Target: UDP-glucose 6-dehydrogenase from Bacillaceae, possibly one domain of it: MKVTVAGAGYVGLVTSACLAELGHEVTCIDIQKEKIDMLQCGRSPIYEPGLEPLLEKNLHNKQLNFTMNPYDAYSKAELIFIAVGIPEQHDGSADLKYIHVVAHTIAHYIEQDVIVCTKSTVPVGTNELIQQIIDSRKPPNLQAEVVANPGFLREGTAIIDFFHEDRIVIGTSDPKMAAFMEHFYQPLQIPIFKTDIRSAEIIKYASNAFLETKINFINEIASICENAGANIEEVANALGLDRRIGPHVLNSNKMKTNSHYEKTYSY
Starting binder, a nanobody, numbered straight along the chain like the target: QVQLVESGGGLVQAGGSLRLSCAASGFTFSISLMAWYRQAPGKEREWVAAILLDGSGTKYADSVKGRFTISRDNAKNTVYLQMNSLKPEDTAVYYCYVLAGGQYWGQGTQVTVSA

Predicted complex (target, then binder):
Amino acid sequence: MKVTVAGAGYVGLVTSACLAELGHEVTCIDIQKEKIDMLQCGRSPIYEPGLEPLLEKNLHNKQLNFTMNPYDAYSKAELIFIAVGIPEQHDGSADLKYIHVVAHTIAHYIEQDVIVCTKSTVPVGTNELIQQIIDSRKPPNLQAEVVANPGFLREGTAIIDFFHEDRIVIGTSDPKMAAFMEHFYQPLQIPIFKTDIRSAEIIKYASNAFLETKINFINEIASICENAGANIEEVANALGLDRRIGPHVLNSNKMKTNSHYEKTYSY
Amino acid sequence: QVQLVESGGGLVQAGGSLRLSCAASGFTFSISLMAWYRQAPGKEREWVAAILLDGSGTKYADSVKGRFTISRDNAKNTVYLQMNSLKPEDTAVYYCYVLAGGQYWGQGTQVTVSA
Repeated sequence: MKVTVAGAGYVGLVTSACLAELGHEVTCIDIQKEKIDMLQCGRSPIYEPGLEPLLEKNLHNKQLNFTMNPYDAYSKAELIFIAVGIPEQHDGSADLKYIHVVAHTIAHYIEQDVIVCTKSTVPVGTNELIQQIIDSRKPPNLQAEVVANPGFLREGTAIIDFFHEDRIVIGTSDPKMAAFMEHFYQPLQIPIFKTDIRSAEIIKYASNAFLETKINFINEIASICENAGANIEEVANALGLDRRIGPHVLNSNKMKTNSHYEKTYSY
Repeated sequence: QVQLVESGGGLVQAGGSLRLSCAASGFTFSISLMAWYRQAPGKEREWVAAILLDGSGTKYADSVKGRFTISRDNAKNTVYLQMNSLKPEDTAVYYCYVLAGGQYWGQGTQVTVSA
């Protein structure tokens, strides 16, 4: 399938490399010339275990291409992933500028029916906004349907997570779009959780917030243990035996005895 | 042609240990992703562990964390699964998997853990 990934950040590069390794014809587009120049030489601008060898392999065998040209990226795309960054503004709100630019560009350059998936973590309602932008600007004879497909990849294990994740989340109100995305992801043999767009947006946010809360909690307990002369590893291990809590954060190799638990986030 | 040959399965008592091997050929081993899956009778196949063969990472299913260890020997083009503290619920056919320009599966090796 001809797949385009918009954004050559962390999410975009992992998505591009993994889809190319599955045999898709992948084009990754970014506006930053220096980043695209590095990638075209097979060098990753970011570190992630397993990423650079996959980029280099798939660039060499022409399963993966990097470009700044929106016509080359979007005109023949069958499926588009939006993986651009969502920076926090100074007031703590999400900066959606890159999302708006990508949506307008997709609408301008598509020449056939396309499905548009958001991989980025976006505020509730953002997928509906993307749909409105695209619909207002695309040729009226083309269909461009927006589907929420948030990623749950973690730094340090993202390549493995892509192929061996617990579930794939698909947010759409259209059963035809749900069926298409099930077929697209079927080779991965990962359970697919289908829901509406806004629920998909919240599932992503809630997953990140809950993992962050667990890390902050165990770091607070580690501080108490240090002050009381207690053993954080013993406390964490016993706590994790309670099935209502579970061992996940508590089985990390990064206990506070000489380091904090590493923050876990997914894009 | 990608080929995966599993070995090392067998009968073991609960609390025992077993090491599975997967000999691989037909692809560039050192840059691939390999994994182990298992399937118990009447159940769906489930993922167990994965390894990046460039040495950059591993990941485990929760049900085996702390008991199983996935490893590699790139010189022998072989991936291992060391299974310790085995339980009867670990009884399954264990399949080797590789991602190498597509997804490929071995024929499987039986592991049986008696009470």

Every verdict on binding below comes from a model's score of the predicted interface, and the structures are computed too; nothing here has been measured.

## Variant 1: G101S

Problem: The starting design is the current lead. Its Gly101 sits in CDR3, where its backbone hydrogen-bonds to the target's Glu21. The substitution G101S puts a small polar side chain there. Would G101S be a gain or a loss for binding to the target?

Solution: A loss, and a large one by prediction, so the current lead stays. The model no longer finds a placement it trusts, and the Glu21 contact cannot be counted on. Serine adds only a few atoms, which suggests that there is little spare room at this position.

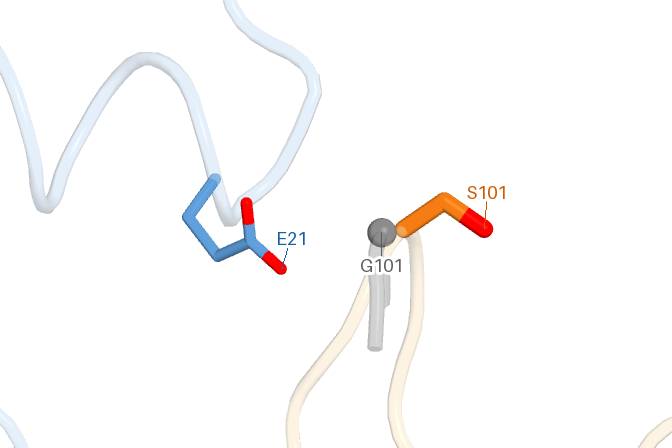
Close-up of G101S laid onto the earlier design's pose, with the old side chain in gray, the new one in orange and the target's Glu21 in blue. The close-ups each come from a single predicted structure, whose polar contacts are dashed; some don't hold up in repeat predictions, and the text doesn't count them.

## Variant 2: L53V

Problem: Leu53 is in CDR2 of the current lead, still the starting design, and has no steady contact with the target. L53V trims it to a slightly smaller hydrophobic residue. Does L53V make this binder stickier to the target?

Solution: No, far less sticky, according to the model. The variant has no reliable predicted pose, and the lead is unchanged. The contacts do not explain this: Leu53 was touching nothing steadily, so there is no obvious interaction to lose.

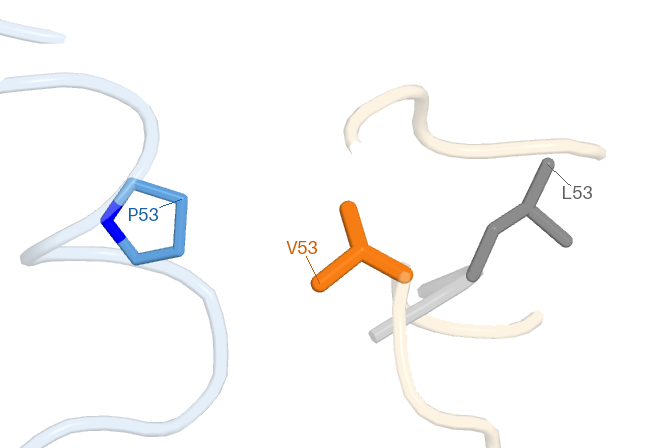
Close-up of L53V near the target's Pro53.

## Variant 3: L33I

Problem: Leu33, in CDR1 of the same lead, packs against the target's Ile160. L33I swaps it for an isomer, equal in size and just as greasy but branched closer to the backbone. Is the L33I variant a stronger binder?

Solution: No, it's predicted to be a much weaker binder, and the lead holds. The pose is no longer dependable. Since size and polarity are matched, the difference in side-chain shape is the likely cause, though the contacts cannot confirm it.

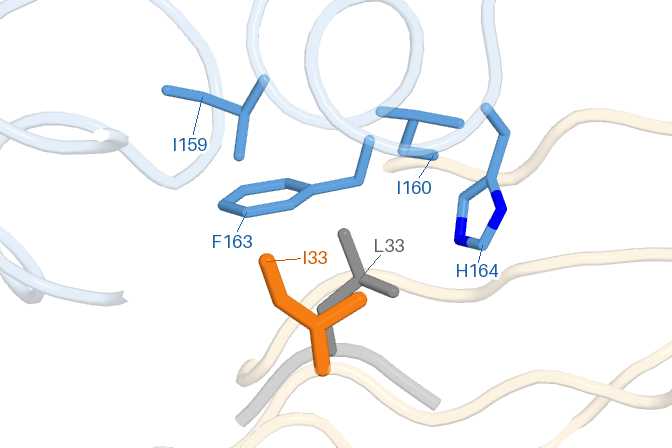
Close-up of L33I with the target's Ile159, Ile160, Phe163 and His164.

## Variant 4: S56D

Problem: Ser56 in CDR2 packs on the target's Pro49, and its side chain hydrogen-bonds to the backbone of Gly50. S56D replaces this small neutral residue with a negatively charged one. State how the S56D substitution alters the interaction between the binder and the target.

Solution: The interaction is strongly diminished in the prediction, so the starting design remains the current lead. With no trustworthy pose, neither of serine's contacts can be assumed to survive. Aspartate is larger and charged, but the contacts do not show which property matters, if either does.

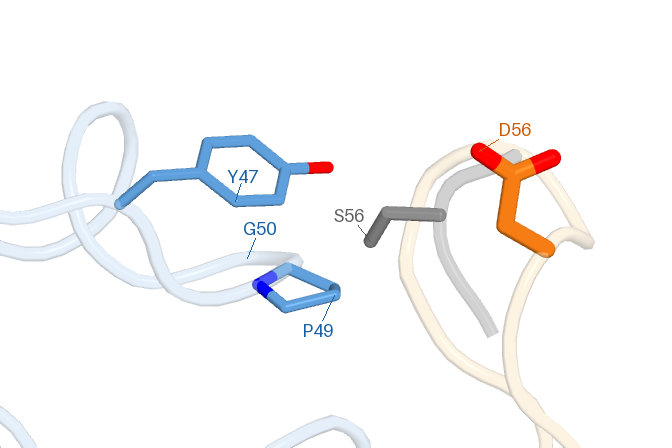
Close-up of S56D with the target's Tyr47, Pro49 and Gly50.

## Variant 5: G101L

Problem: Back to Gly101 in CDR3, whose backbone hydrogen-bonds to the target's Glu21. G101L brings in a large hydrophobic side chain. Is binding gained or reduced with G101L?

Solution: Reduced, and by a wide margin in the model's estimate. The lead does not change. Again no placement is convincing. Leucine's bulk is the probable problem, in keeping with the poor result for the much smaller serine.

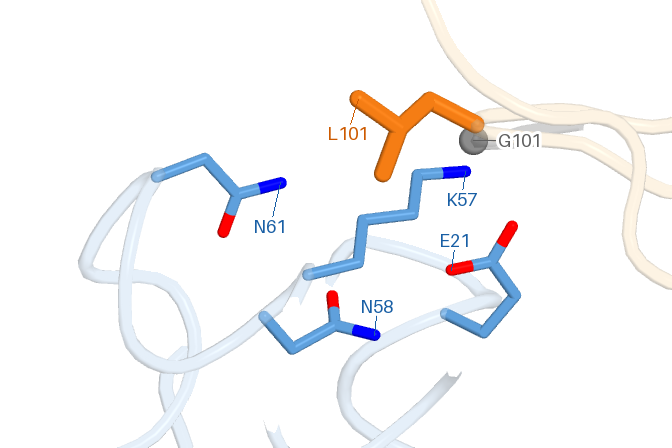
Close-up of G101L laid onto the earlier design's pose, with the target's Glu21, Lys57, Asn58 and Asn61.

## Variant 6: G101V

Problem: The same glycine, with the same backbone hydrogen bond to Glu21, now becomes valine: hydrophobic, but more compact than leucine. Would G101V be a gain or a loss for binding to the target?

Solution: A loss, again predicted to be large, and the lead is kept. The model cannot place this variant with confidence either. Serine, leucine and valine differ in size and polarity, but all add a side chain where glycine has none, and that is the simplest shared explanation.

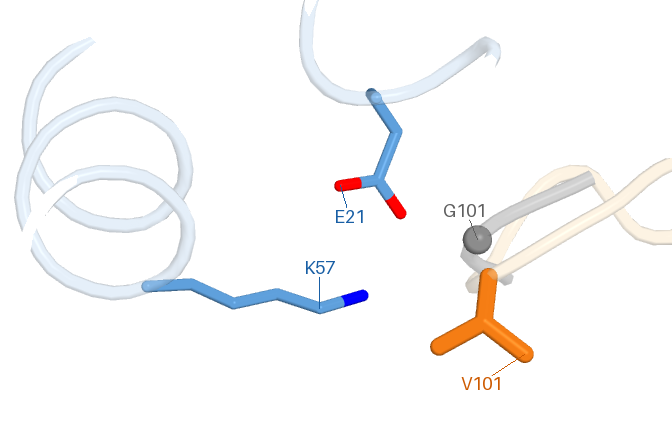
Close-up of G101V laid onto the earlier design's pose, with the target's Glu21 and Lys57.

## Variant 7: T58V with G101T

Problem: Two substitutions arrive together. Thr58 in CDR2 makes only slight contact with the target's Ile160, and T58V makes it fully hydrophobic. Gly101 supplies its backbone hydrogen bond to Glu21, and G101T gives it a branched polar side chain. Do T58V and G101T make this binder stickier to the target?

Solution: No, the pair is predicted to be far less sticky, and the starting design still leads. No pose can be relied on. The pair cannot be split from this result alone. The G101T half fits the pattern of the other side chains tried there, while the effect of T58V remains unknown.

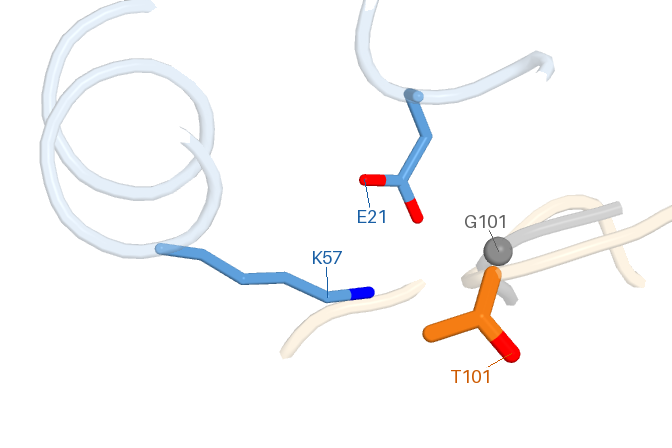
Close-up of G101T laid onto the earlier design's pose, with the target's Glu21 and Lys57.

## Variant 8: S56W

Problem: Ser56 returns, with its packing on Pro49 and its side-chain hydrogen bond to the backbone of Gly50. S56W installs the largest aromatic side chain. Is the S56W variant a stronger binder?

Solution: No, the model expects a much weaker binder, and the lead stands. It offers no firm pose. Tryptophan is far bulkier than serine, so crowding is a reasonable guess.

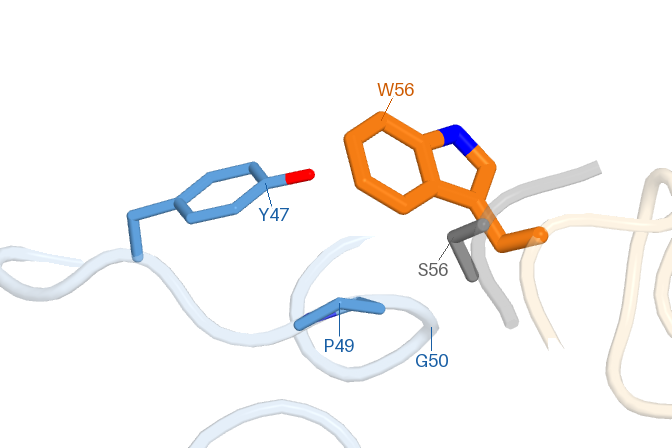
Close-up of S56W with the target's Tyr47, Pro49 and Gly50.

## Variant 9: G57V

Problem: Gly57 in CDR2 of the starting design just grazes the target's Ile160. G57V gives it a compact hydrophobic side chain. State how the G57V substitution alters the interaction between the binder and the target.

Solution: The interaction is enhanced, by prediction, and G57V becomes the current lead. Val57 now packs on the target's Pro49, Thr157 and Ile160. Elsewhere, Leu33 gains packing on Phe163 and Leu53 on Gly50, while Ser56 loses its packing on Pro49. The likely reason is that valine offers a greasy surface to a largely nonpolar patch.

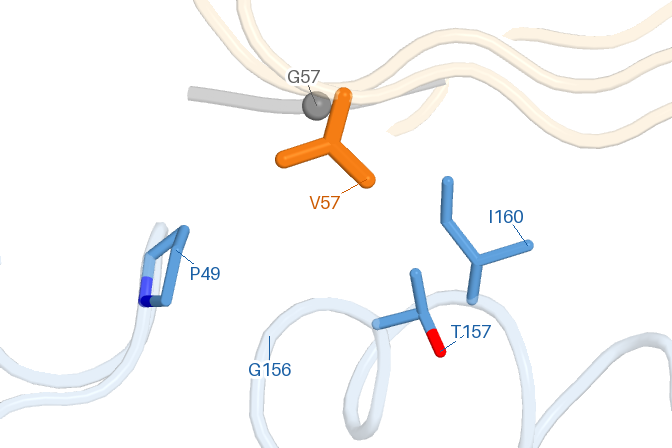
Close-up of G57V with the target's Pro49, Gly156, Thr157 and Ile160.

## Variant 10: F29D

Problem: Working from the G57V lead, F29D changes Phe29 in CDR1, a large aromatic residue with no steady target contact, to a small acid. Is binding gained or reduced with F29D?

Solution: Gained, in the model's view, and F29D joins G57V in the current lead. Asp29 itself only lightly touches the target's Lys57 and Asn61. Its neighbors change more: the backbone of Ser30 hydrogen-bonds to Lys57, and Ser32 hydrogen-bonds to both Glu21 and Lys57. In exchange, Ile31 loses Pro53, Leu33 loses Phe163 and Leu53 loses Gly50. A negative charge near the positive Lys57 probably helps.

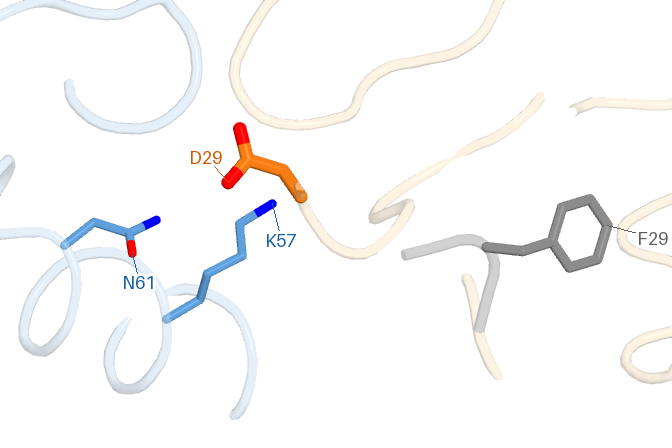
Close-up of F29D, the old binder laid onto the new pose, with the target's Lys57 and Asn61.

## Variant 11: L99F

Problem: Leu99 in CDR3 of the current lead packs on the target's Glu21 and Phe163. L99F exchanges it for a larger, aromatic residue. Would L99F be a gain or a loss for binding to the target?

Solution: A loss, predicted to be large, so the lead keeps its leucine. The model has no pose it can stand behind. Phenylalanine is hydrophobic too, so its greater size or flat ring is the likelier difficulty.

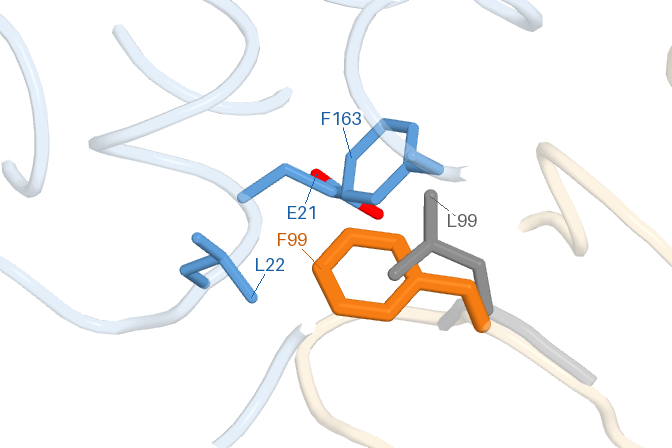
Close-up of L99F with the target's Glu21, Leu22 and Phe163.

## Variant 12: G102I

Problem: Gly102, next to Gly101 in CDR3, forms a backbone-to-backbone hydrogen bond with the target's Glu21. G102I adds a bulky, branched hydrophobic side chain. Does G102I make this binder stickier to the target?

Solution: No, much less sticky, the prediction says, and the lead is retained. Ile102 merely brushes Glu21 and the backbone hydrogen bond is gone. Ser32 also loses its hydrogen bond to Lys57. The added bulk probably keeps the loop from sitting as closely as glycine allows.

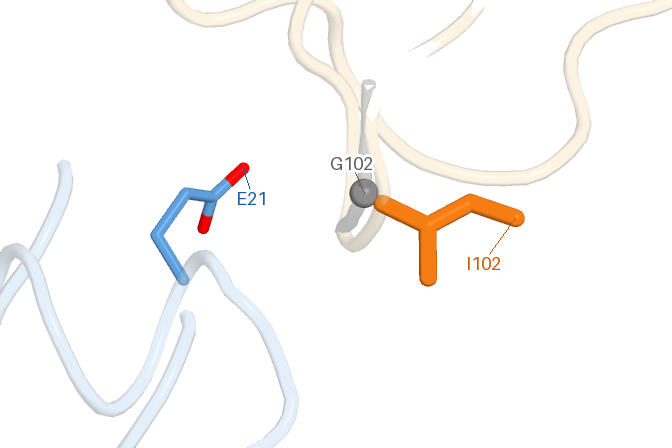
Close-up of G102I with the target's Glu21.

## Variant 13: L33T

Problem: In the current lead, Leu33 in CDR1 packs on the target's Ile160 and His164. L33T makes this position smaller and more polar. Is the L33T variant a stronger binder?

Solution: No, it's a weaker binder by prediction, and the lead is untouched. Thr33 has only a faint contact with Ile159. Ser32 picks up packing on Leu54 but loses its hydrogen bonds to Glu21 and Lys57. Threonine most likely offers too little greasy surface to replace leucine's packing.

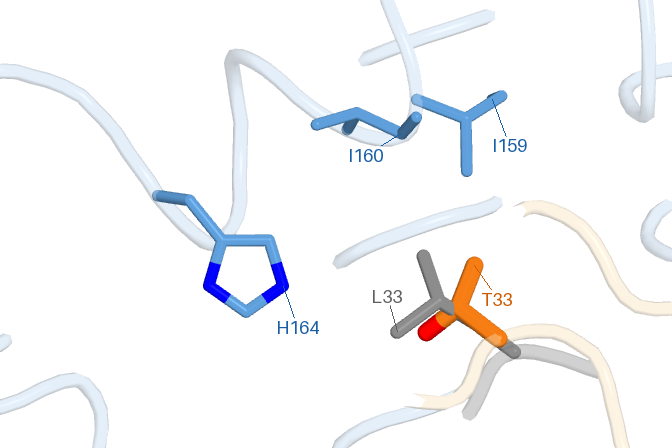
Close-up of L33T with the target's Ile159, Ile160 and His164.

## Variant 14: S56D, on the newer lead

Problem: S56D comes back, this time in the lead carrying F29D and G57V. Here Ser56 has only a marginal contact with the target's Pro49. State how the S56D substitution alters the interaction between the binder and the target.

Solution: The interaction is enhanced, as modelled, and S56D is carried forward. Asp56 has no steady target contact of its own. Instead, neighboring Asp54 packs on Pro53 and Gly50 and hydrogen-bonds to the backbone of Gly50. The same substitution did badly in the starting design, so its effect appears to depend on its surroundings. Serine had less to lose here, which may be part of the reason.

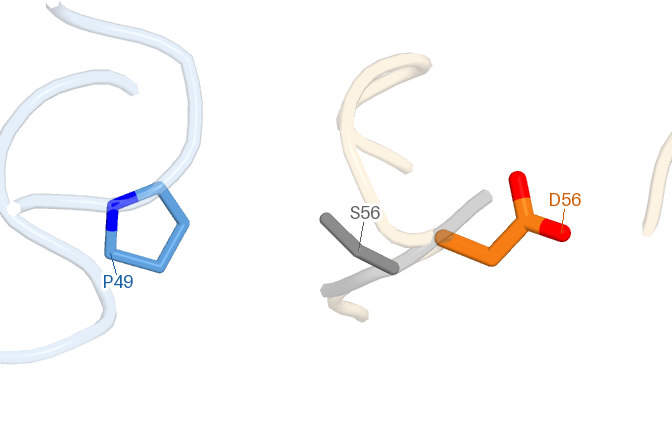
Close-up of S56D in the newer lead, with the target's Pro49.

## Variant 15: S32N with G55S

Problem: Two substitutions are added to the lead with F29D, S56D and G57V. Ser32 in CDR1 hydrogen-bonds to the target's Glu21 and Lys57 and packs on Leu54; S32N gives it a longer polar side chain. Gly55 in CDR2 has no steady contact; G55S adds a small polar one. Is binding gained or reduced with S32N and G55S?

Solution: Gained, according to the prediction, and both enter the lead. Asn32 keeps Leu54 and Lys57 but gives up Glu21. Ser55 lightly touches Tyr47 and Pro49, while Asp54 no longer packs on Gly50. The contacts show losses as well as gains, so they do not clearly explain the result, and neither substitution can be credited alone.

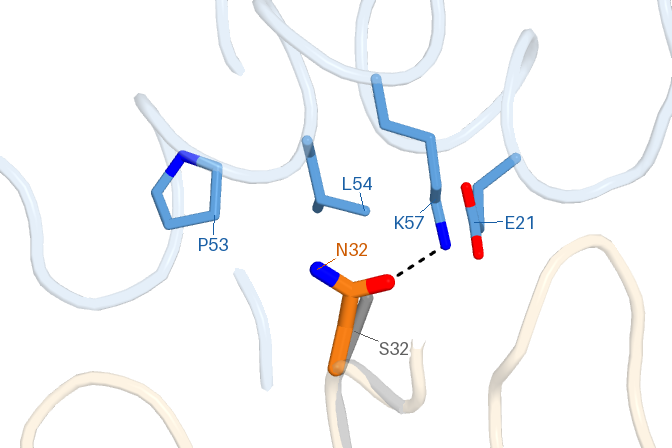
Close-up of S32N with the target's Glu21, Pro53, Leu54 and Lys57.

## The final lead

The last variant is the best overall. It carries F29D, S32N, G55S, S56D and G57V, and is predicted to bind far more strongly than the starting design.

Final binder: QVQLVESGGGLVQAGGSLRLSCAASGFTDSINLMAWYRQAPGKEREWVAAILLDSDVTKYADSVKGRFTISRDNAKNTVYLQMNSLKPEDTAVYYCYVLAGGQYWGQGTQVTVSA

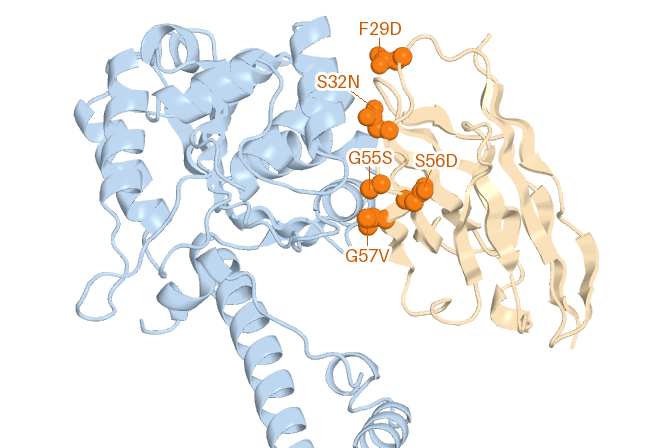
The whole final complex, with the target in pale blue, the binder in pale orange and the side chains that differ from the start as orange spheres.

## What this target wants from a binder

The predictions favor a greasy center with polar contacts around it. Position 33 calls for leucine, which packs on the target's Ile159, Ile160 and His164; isoleucine and threonine both do worse. Position 99 also favors leucine, against Glu21 and Phe163, over the larger phenylalanine. At position 57, a compact hydrophobic residue such as valine beats glycine, and in the final design it rests on Pro49.

In CDR3, keep Gly101 and Gly102, whose backbones hydrogen-bond to Glu21. Every side chain tried at either position does far worse, although one of those tests also included T58V.

Near the target's Lys57, acidic or polar residues look useful: aspartate at 29, and serine or asparagine at 32. The benefit of asparagine over serine is unproven, because it came together with G55S. Position 56 depends on context: aspartate fails in the starting design but helps once F29D and G57V are present, while tryptophan was tried only in the starting design and failed. Leu53 is best left alone, since even valine is predicted to hurt, for reasons the contacts do not reveal.

Lys59, which forms a salt bridge with Asp161, and Gln103, which hydrogen-bonds to the backbone of Pro187, were never varied. They look worth keeping, but that rests on their modelled contacts alone.